# Substitutions in a minibinder against TsaE

The target was tRNA threonylcarbamoyladenosine biosynthesis protein TsaE from a Chloroflexota bacterium.

Target sequence: MTSTSVQETHALGARLGNIVQAGDVIALQGDLGAGKTNFVQGLARGLNIVEDVNSPTFILANEYYSGRLPLFHIDAYRVADAAEAEGFGLDDYLNGDGVTVIEWAERVRGALPRDVLWIEFAYVSENERQLLFTARRAHSLELLEGLKDSVASLSPQPSALSPDATSN

Starting minibinder: PRIESMSIRPPLDPELVEAARAALLGHPRVGPVVTGFEVDEAAGTVRIELEPPADLQDEVFDLLREVREDLDPEQIEISLLISVG

Folding the sequences together gives this model.
């Protein structure tokens, strides 16, 4: 049985997987255990990828071809900087015909294009996480817009704007 | 030696920034969703923060696109905060 925060993180990933297009780049950063890999598992489900998705351990990327688009799942944890990432061929993924999702993306920030959907994961409590989505250009803003219906189906949001705003 | 040769972002146009602020924050349906409008004059950027109520409508994103067209797109960040759990 998975917690509500895990289920909702997975659902947001899955919604994004339904709408991403070839060439899209999704950059993930945040604390260990904050939900990055769970989000990627959702993304893969939304892409109809049938394999189990796990973070790469000793290689830069895992590649999945069974879904609607290729998924390039990159873990930059062991990458020193953007130059090293380019040496491992990061540009081939970014310019490829699939969707690139990068965990620990802050390590390779200088190698990323400008139109990237950036997602920062923050631990709040055992049963709560916060995801901060940041878009700078037109296509990443379109991805944000595509998530709006998923926001409406989440658990009630904390009292950021209006306490008790949600009810049955 | 001076570090004036370093690349910098163009300055924000203060009249356009204030027009964008007024359009977003003064809008009866969009304003409540906008929880931050942060101007960083040194960096030359505007960060617009959203925290959605349950009814996050297309009108919000239409207005954000208009704001981007009025300002340099390289100077705009849009952030959306979602809580899960």
């Amino acid at each position: 049985m998975t917690s509500t925060s895990v289920q909702e993180t997975h659902a947001l990933g899955a919604r994004l997987g339904n709408i991403v297009q070839a060439g899209d780049v999704i950059a993930l950063q945040g604390d260990l255990g904050a939900g990055k890999t769970n989000f990627v598992q959702g993304l893969a489900r939304g892409l109809n990828i049938v394999e189990d998705v796990n973070s790469p351990t000793f290689i830069l990327a895992n590649e999945y071809y069974s879904g609607r688009l290729p998924l390039f799942h990159i873990d930059a944890y062991r990458v020193a900087d953007a130059a090293e990432a380019e040496g491992f061929g990061l540009d081939d993924y970014l310019n490829g015909d699939g969707v690139t999702v990068i965990e620990w993306a802050e390590r390779v920030r200088g190698a990323l294009p400008r139109d990237v959907l950036w997602i920062e994961f923050a631990y709040v409590s055992e049963n709560e996480r916060q995801l901060l989505f940041t878009a700078r250009r037109a296509h990443s803003l379109e991805l944000l817009e595509g998530l709006k219906d998923s926001v409406a189906s989440l658990s009630p949001q904390p009292s950021a704007l209006s306490p008790d705003a949600t009810s049955n | 030696p001076r570090i004036e040769s370093m690349s910098i972002r163009p300055p924000l146009d203060p009249e356009l920034v204030e027009a964008a602020r007024a359009a977003l924050l003064g809008h009866p349906r969009v304003g409540p969703v906008v929880t931050g409008f942060e101007v960083d004059e040194a960096a030359g950027t505007v960060r617009i923060e959203l925290e959605p109520p349950a009814d996050l409508q297309d009108e919000v994103f239409d207005l954000l696109r208009e704001v981007r067209e009025d300002l340099d797109p390289e100077q705009i960040e849009i952030s959306l905060l979602i809580s899960v759990g």

All structures and outcomes here were computed, and none was confirmed by experiment.

## R to E at position 68

This substitution was predicted to be tolerated, leaving the starting design as the reference. R68, on the binder's second helix, had packed against target R137 and A138, placing two positive charges close together. E68 removed that pairing but only grazed target A138 and L141, so lost packing may have offset any electrostatic relief.

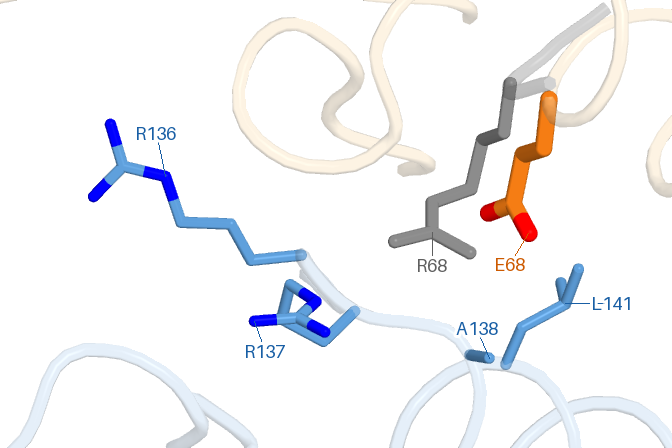
R to E at position 68, with the old side chain gray, the new one orange, and target R136, R137, A138 and L141 blue. Each close-up shows one of several predicted models, with close polar atoms joined by dashes; the description keeps to bonds found in a majority of the models.

## P to W at position 32, R to D at 68, E to L at 74, I to Y at 82

Together these were predicted to be severely damaging, and no reliable complex emerged. Binder E74 had formed a salt bridge with target R137, which leucine cannot make. I82, on the binder's third strand, had nestled against target L12, F133 and V151, where tyrosine may have been too bulky. No single cause was isolated.

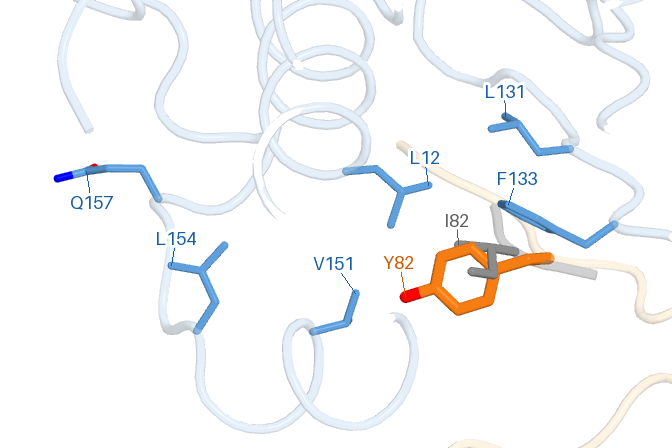
I to Y at position 82, near target L12, F133 and V151.

## R to H at position 68

Histidine was predicted to be tolerated, and the reference stayed unchanged. Binder H68 kept the packing against target R137 and A138 and added a hydrogen bond to the backbone of target R136. Binder I78 and L80, however, lost contact with target L144, perhaps cancelling the gain.

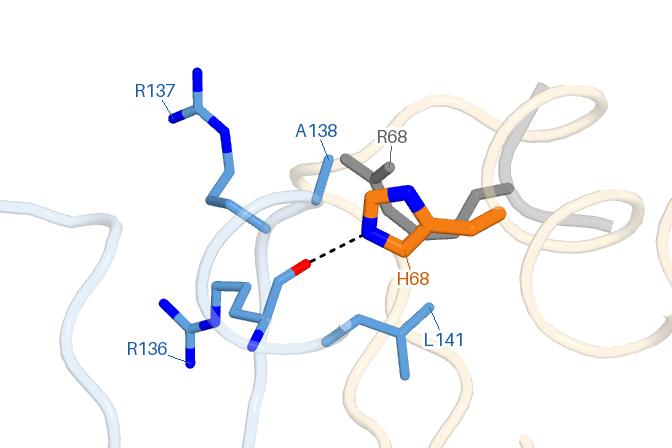
R to H at position 68, near target R136, R137 and A138.

## D to N at position 58, R to Y at 65

The pair was predicted to be tolerated but was not retained. On the binder's second helix, D58 had formed a salt bridge with target K148, and R65 another with target E145. Both became hydrogen bonds to the same partners, and Y65 also packed against target L141 and E145. Neutral polar groups apparently could stand in for these charges.

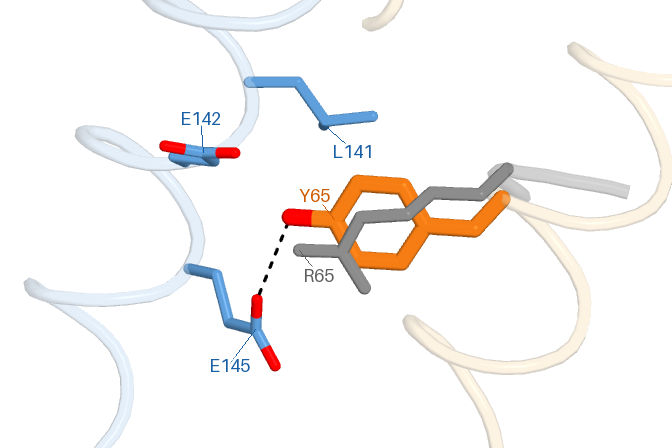
R to Y at position 65, beside target L141, E142 and E145.

## R to E at position 68, P to E at 73, E to L at 77, I to E at 82

This combination was predicted to be highly damaging, leaving the binder's placement uncertain. Binder E68 had been tolerated alone, and P73 had made little contact. Likelier causes were removing the salt bridge between binder E77 and target R136, or putting a charge at position 82 among hydrophobic target side chains.

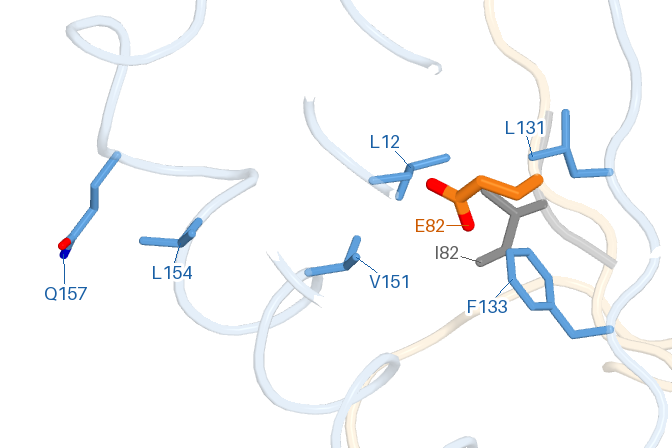
I to E at position 82, near target L12, F133 and V151.

## P to L at position 32, I to Y at 78, L to F at 80, V to D at 84

These substitutions were predicted to be severely damaging and yielded no dependable structure. In the reference, binder I78, L80 and V84 formed backbone hydrogen bonds with target A135, F133 and R129, pairing strand with strand. Larger rings near target L141 and L144, or an acid near target E8, could have disrupted that arrangement.

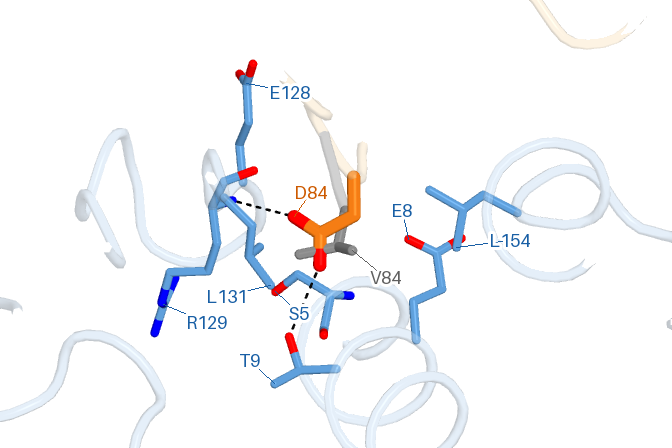
V to D at position 84, near target S5, E8, R129 and L131.

## G to T at position 85

Threonine at the binder's last position was predicted to be damaging. It kept glycine's backbone hydrogen bond to target E8 and added packing against target E128, so the contacts did not explain the setback.

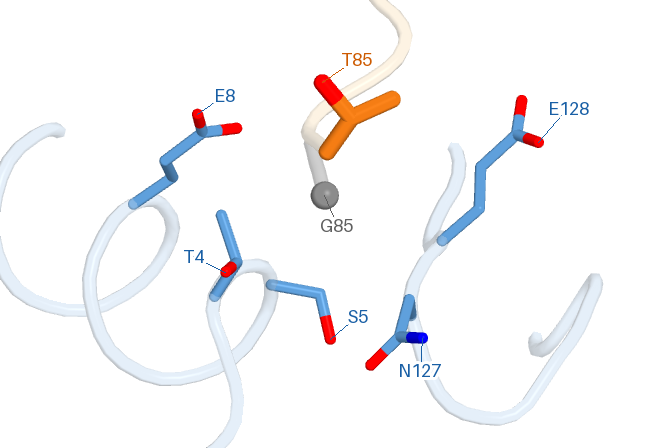
G to T at position 85, beside target E8 and E128.

## R to N at position 47, L to G at 80

The two were predicted to be strongly damaging, with no trustworthy binding mode. Binder R47 had only brushed target L132, whereas L80 had paired with target F133 and rested against target L144. Glycine removes that side chain and tends to destabilize strands, making it the likelier cause.

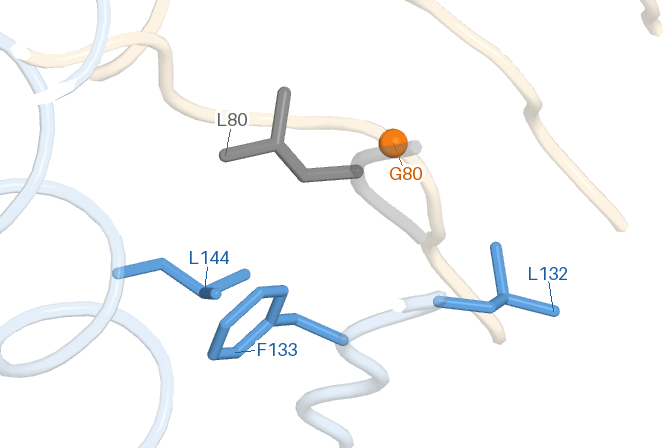
L to G at position 80, overlaid on the reference pose near target L132, F133 and L144.

## R to W at position 68, I to F at 78

This pair was predicted to be severely damaging. Binder W68 still packed against target R137 and A138. F78 kept its backbone bond to target A135 but lost the packing against target L141 and L144, suggesting that a ring fitted poorly there. Binder S83 also lost contact with target Q157 and P158, while V84 gained target L154.

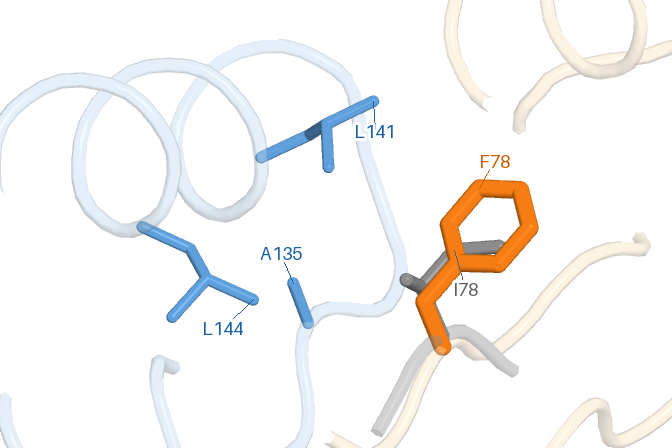
I to F at position 78, with target A135, L141 and L144.

## E to I at position 49

Isoleucine was predicted to be advantageous, and this variant became the reference. Neither residue, on the binder's second strand, touched the target consistently, and binder S83 lost its contacts with target Q157 and P158. The interface therefore offered no explanation, although isoleucine's preference for strands may have steadied the binder's fold.

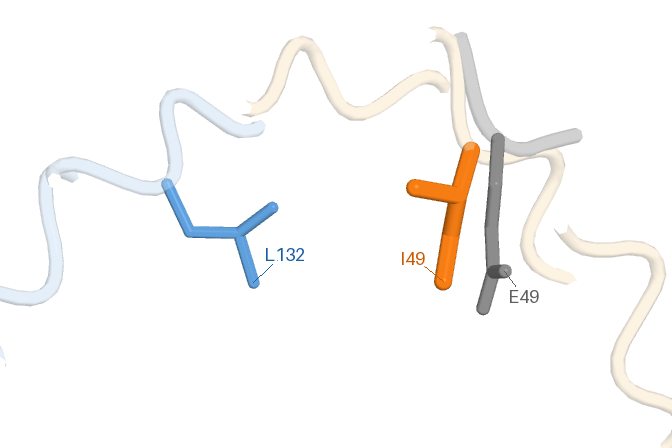
E to I at position 49, shown with target L132.

## V to E at position 84

Against the new reference, glutamate was predicted to be damaging. Binder V84 had packed against target S5, E8, R129 and L131. E84 kept the strand pairing and gained hydrogen bonds to target T9, but lost packing against target S5 and R129 and brought its charge close to target E8. Those costs probably outweighed the new bonds.

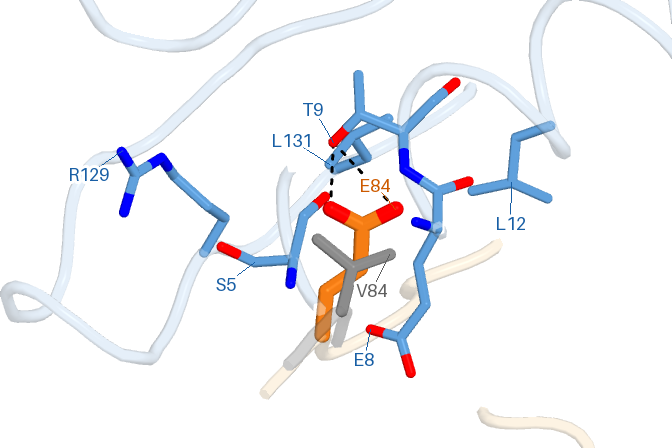
V to E at position 84, near target E8, T9, R129 and L131.

## A to R at position 54, R to K at 68, E to R at 77, S to Y at 79

The set was predicted to be highly damaging, and the binder could not be placed reliably. The charge reversal at 77 plausibly turned a salt bridge with target R136 into repulsion. Binder S79 had hydrogen-bonded to target T134, R68 had packed against target R137, and A54 had been peripheral, but the four effects could not be separated.

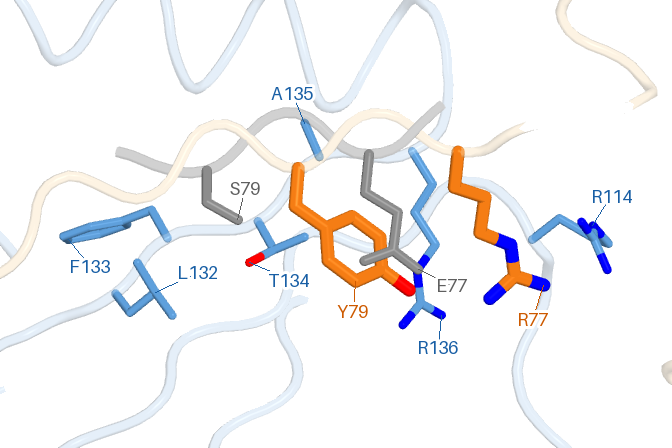
E to R at position 77 and S to Y at 79, overlaid on the reference pose near target L132, T134 and R136.

## P to S at position 53, Q to R at 57, E to D at 74, I to V at 82

These were predicted to be advantageous, and all four joined I49 in the reference. Binder S53 and R57 only skimmed the target, while D74 preserved salt bridges with target R114 and R137. The smaller V82 lost target L12 but kept its packing against target F133 and V151 and its backbone bond to target L131. No contact clearly accounted for the gain.

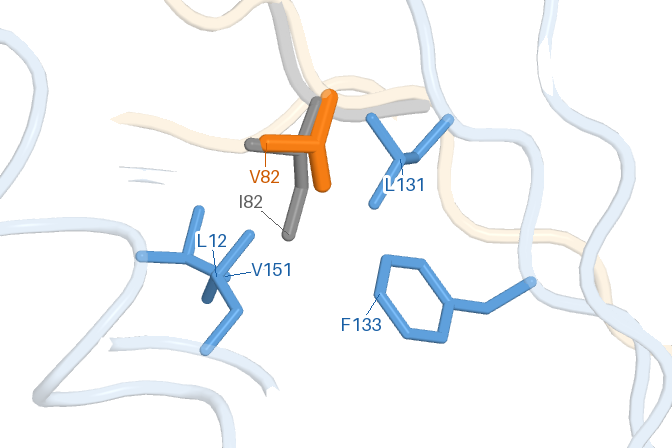
I to V at position 82, with target L12, L131, F133 and V151.

## A to R at position 23, I to L at 78

The pair was predicted to be severely damaging. Binder position 23 made no lasting target contact, and L78 kept isoleucine's partners. Elsewhere, binder L56 and R68 lost their packing against target K148 and R137, respectively. Leucine's different branching may have shifted the binder, or R23 may have disturbed its first helix.

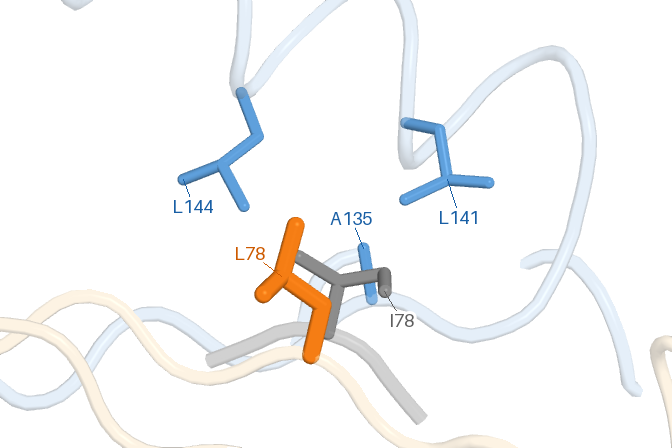
I to L at position 78, with target A135, L141 and L144.

## L to I at position 56, R to H at 68, D to P at 74, G to A at 85

Collectively these were predicted to be strongly damaging. Binder I56 no longer reached target K148, and P74 gave up the salt bridges with target R114 and R137. H68 contacted target R136 instead of R137, while A85 kept its bond to target E8. Binder P52, F61 and V84 also lost packing, suggesting a widespread loosening.

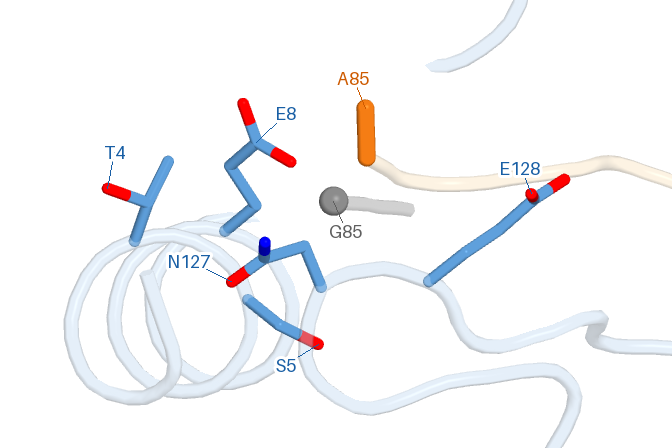
G to A at position 85, near target S5, E8 and E128.

## P to T at position 52, D to H at 74, L to M at 80, V to W at 82

This group was predicted to be highly damaging. Binder T52 and M80 lost packing against target V151, and H74 traded two salt bridges for a hydrogen bond to target R137. W82 additionally reached target L12 and L147, but its bulk may have displaced its neighbors.

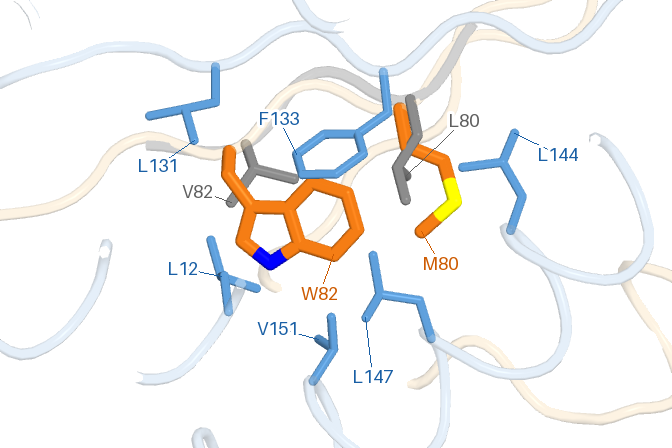
V to W at position 82 and L to M at 80, near target L12, F133, L144, L147 and V151.

## R to F at position 68, S to F at 79

The two phenylalanines were predicted to be advantageous and entered the reference together. Binder F79 replaced a hydrogen bond to target T134 with packing, while still touching target L132. F68 packed against target R137 without a competing positive charge and formed a backbone hydrogen bond with it. Binder L71 and P73 also engaged that arginine, which perhaps compensated as D74 lost its salt bridge to it and I78 lost target L144.

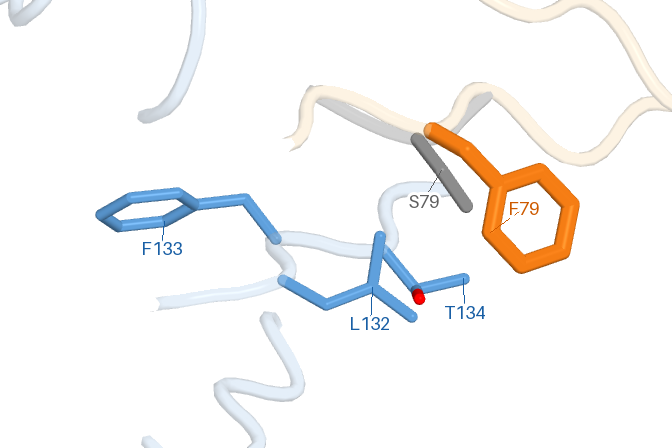
S to F at position 79, beside target L132, F133 and T134.

## D to S at position 58, F to R at 68, E to D at 69, I to S at 78

These substitutions were predicted to be severely damaging and produced no credible complex. They removed the binder's charged partner for target K148, restored a positive charge near target R137, and put a small polar residue where I78 had met target L141. Any of these could have contributed, whereas binder E69 had scarcely touched the target.

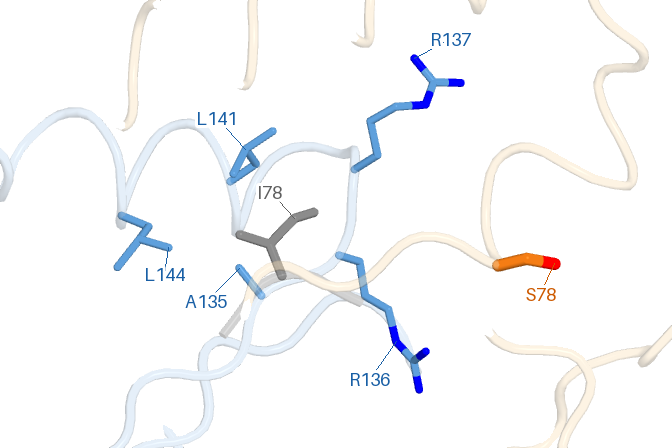
I to S at position 78, overlaid on the reference pose near target A135, R137 and L141.

## The final design

The best design carried I49, S53, R57, F68, D74, F79 and V82. Together, these substitutions were predicted to be strongly advantageous over the start, and the interface was modelled with confidence.

Final sequence: PRIESMSIRPPLDPELVEAARAALLGHPRVGPVVTGFEVDEAAGTVRIILEPSADLRDEVFDLLREVFEDLDPDQIEIFLLVSVG

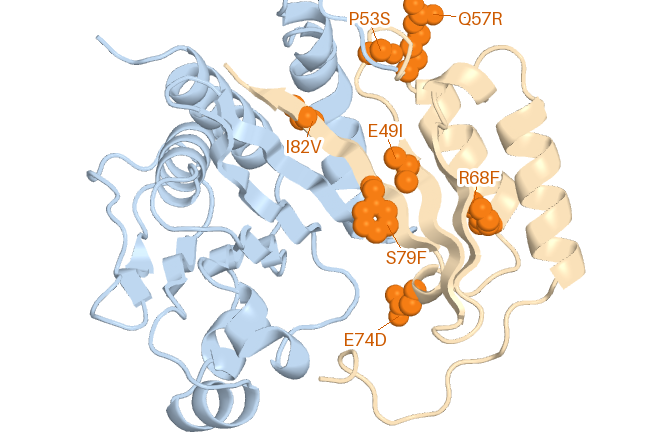
The final complex, with the target pale blue, the binder pale orange and side chains differing from the start as orange spheres.

## What the predictions favored against TsaE

The predictions favored a binder strand paired with target residues 129 to 137, presenting aliphatic side chains at positions 78, 80, 82 and 84. Every variant replacing I78 or L80 fared much worse, though always alongside other substitutions. Position 82 suited valine or isoleucine, and 84 suited valine. On the strand's other face, the best design set E77 against target R136 and F79 over target L132 and T134.

Beside the strand, binder F61 packed against the target helix spanning L141 to K148, supported by P52 and L56. Positions 58 and 65 accepted charged or hydrogen-bonding partners for target K148 and E145. Position 68 was permissive, every improved variant kept an acid at 74, and isoleucine at 49 helped without steady target contact.

The predictions argued against glutamate at 84, near target E8, and threonine at 85. Less directly, they disfavored aromatic or charged residues in the strand's aliphatic row, glycine at 80, and loss of the acid at 77.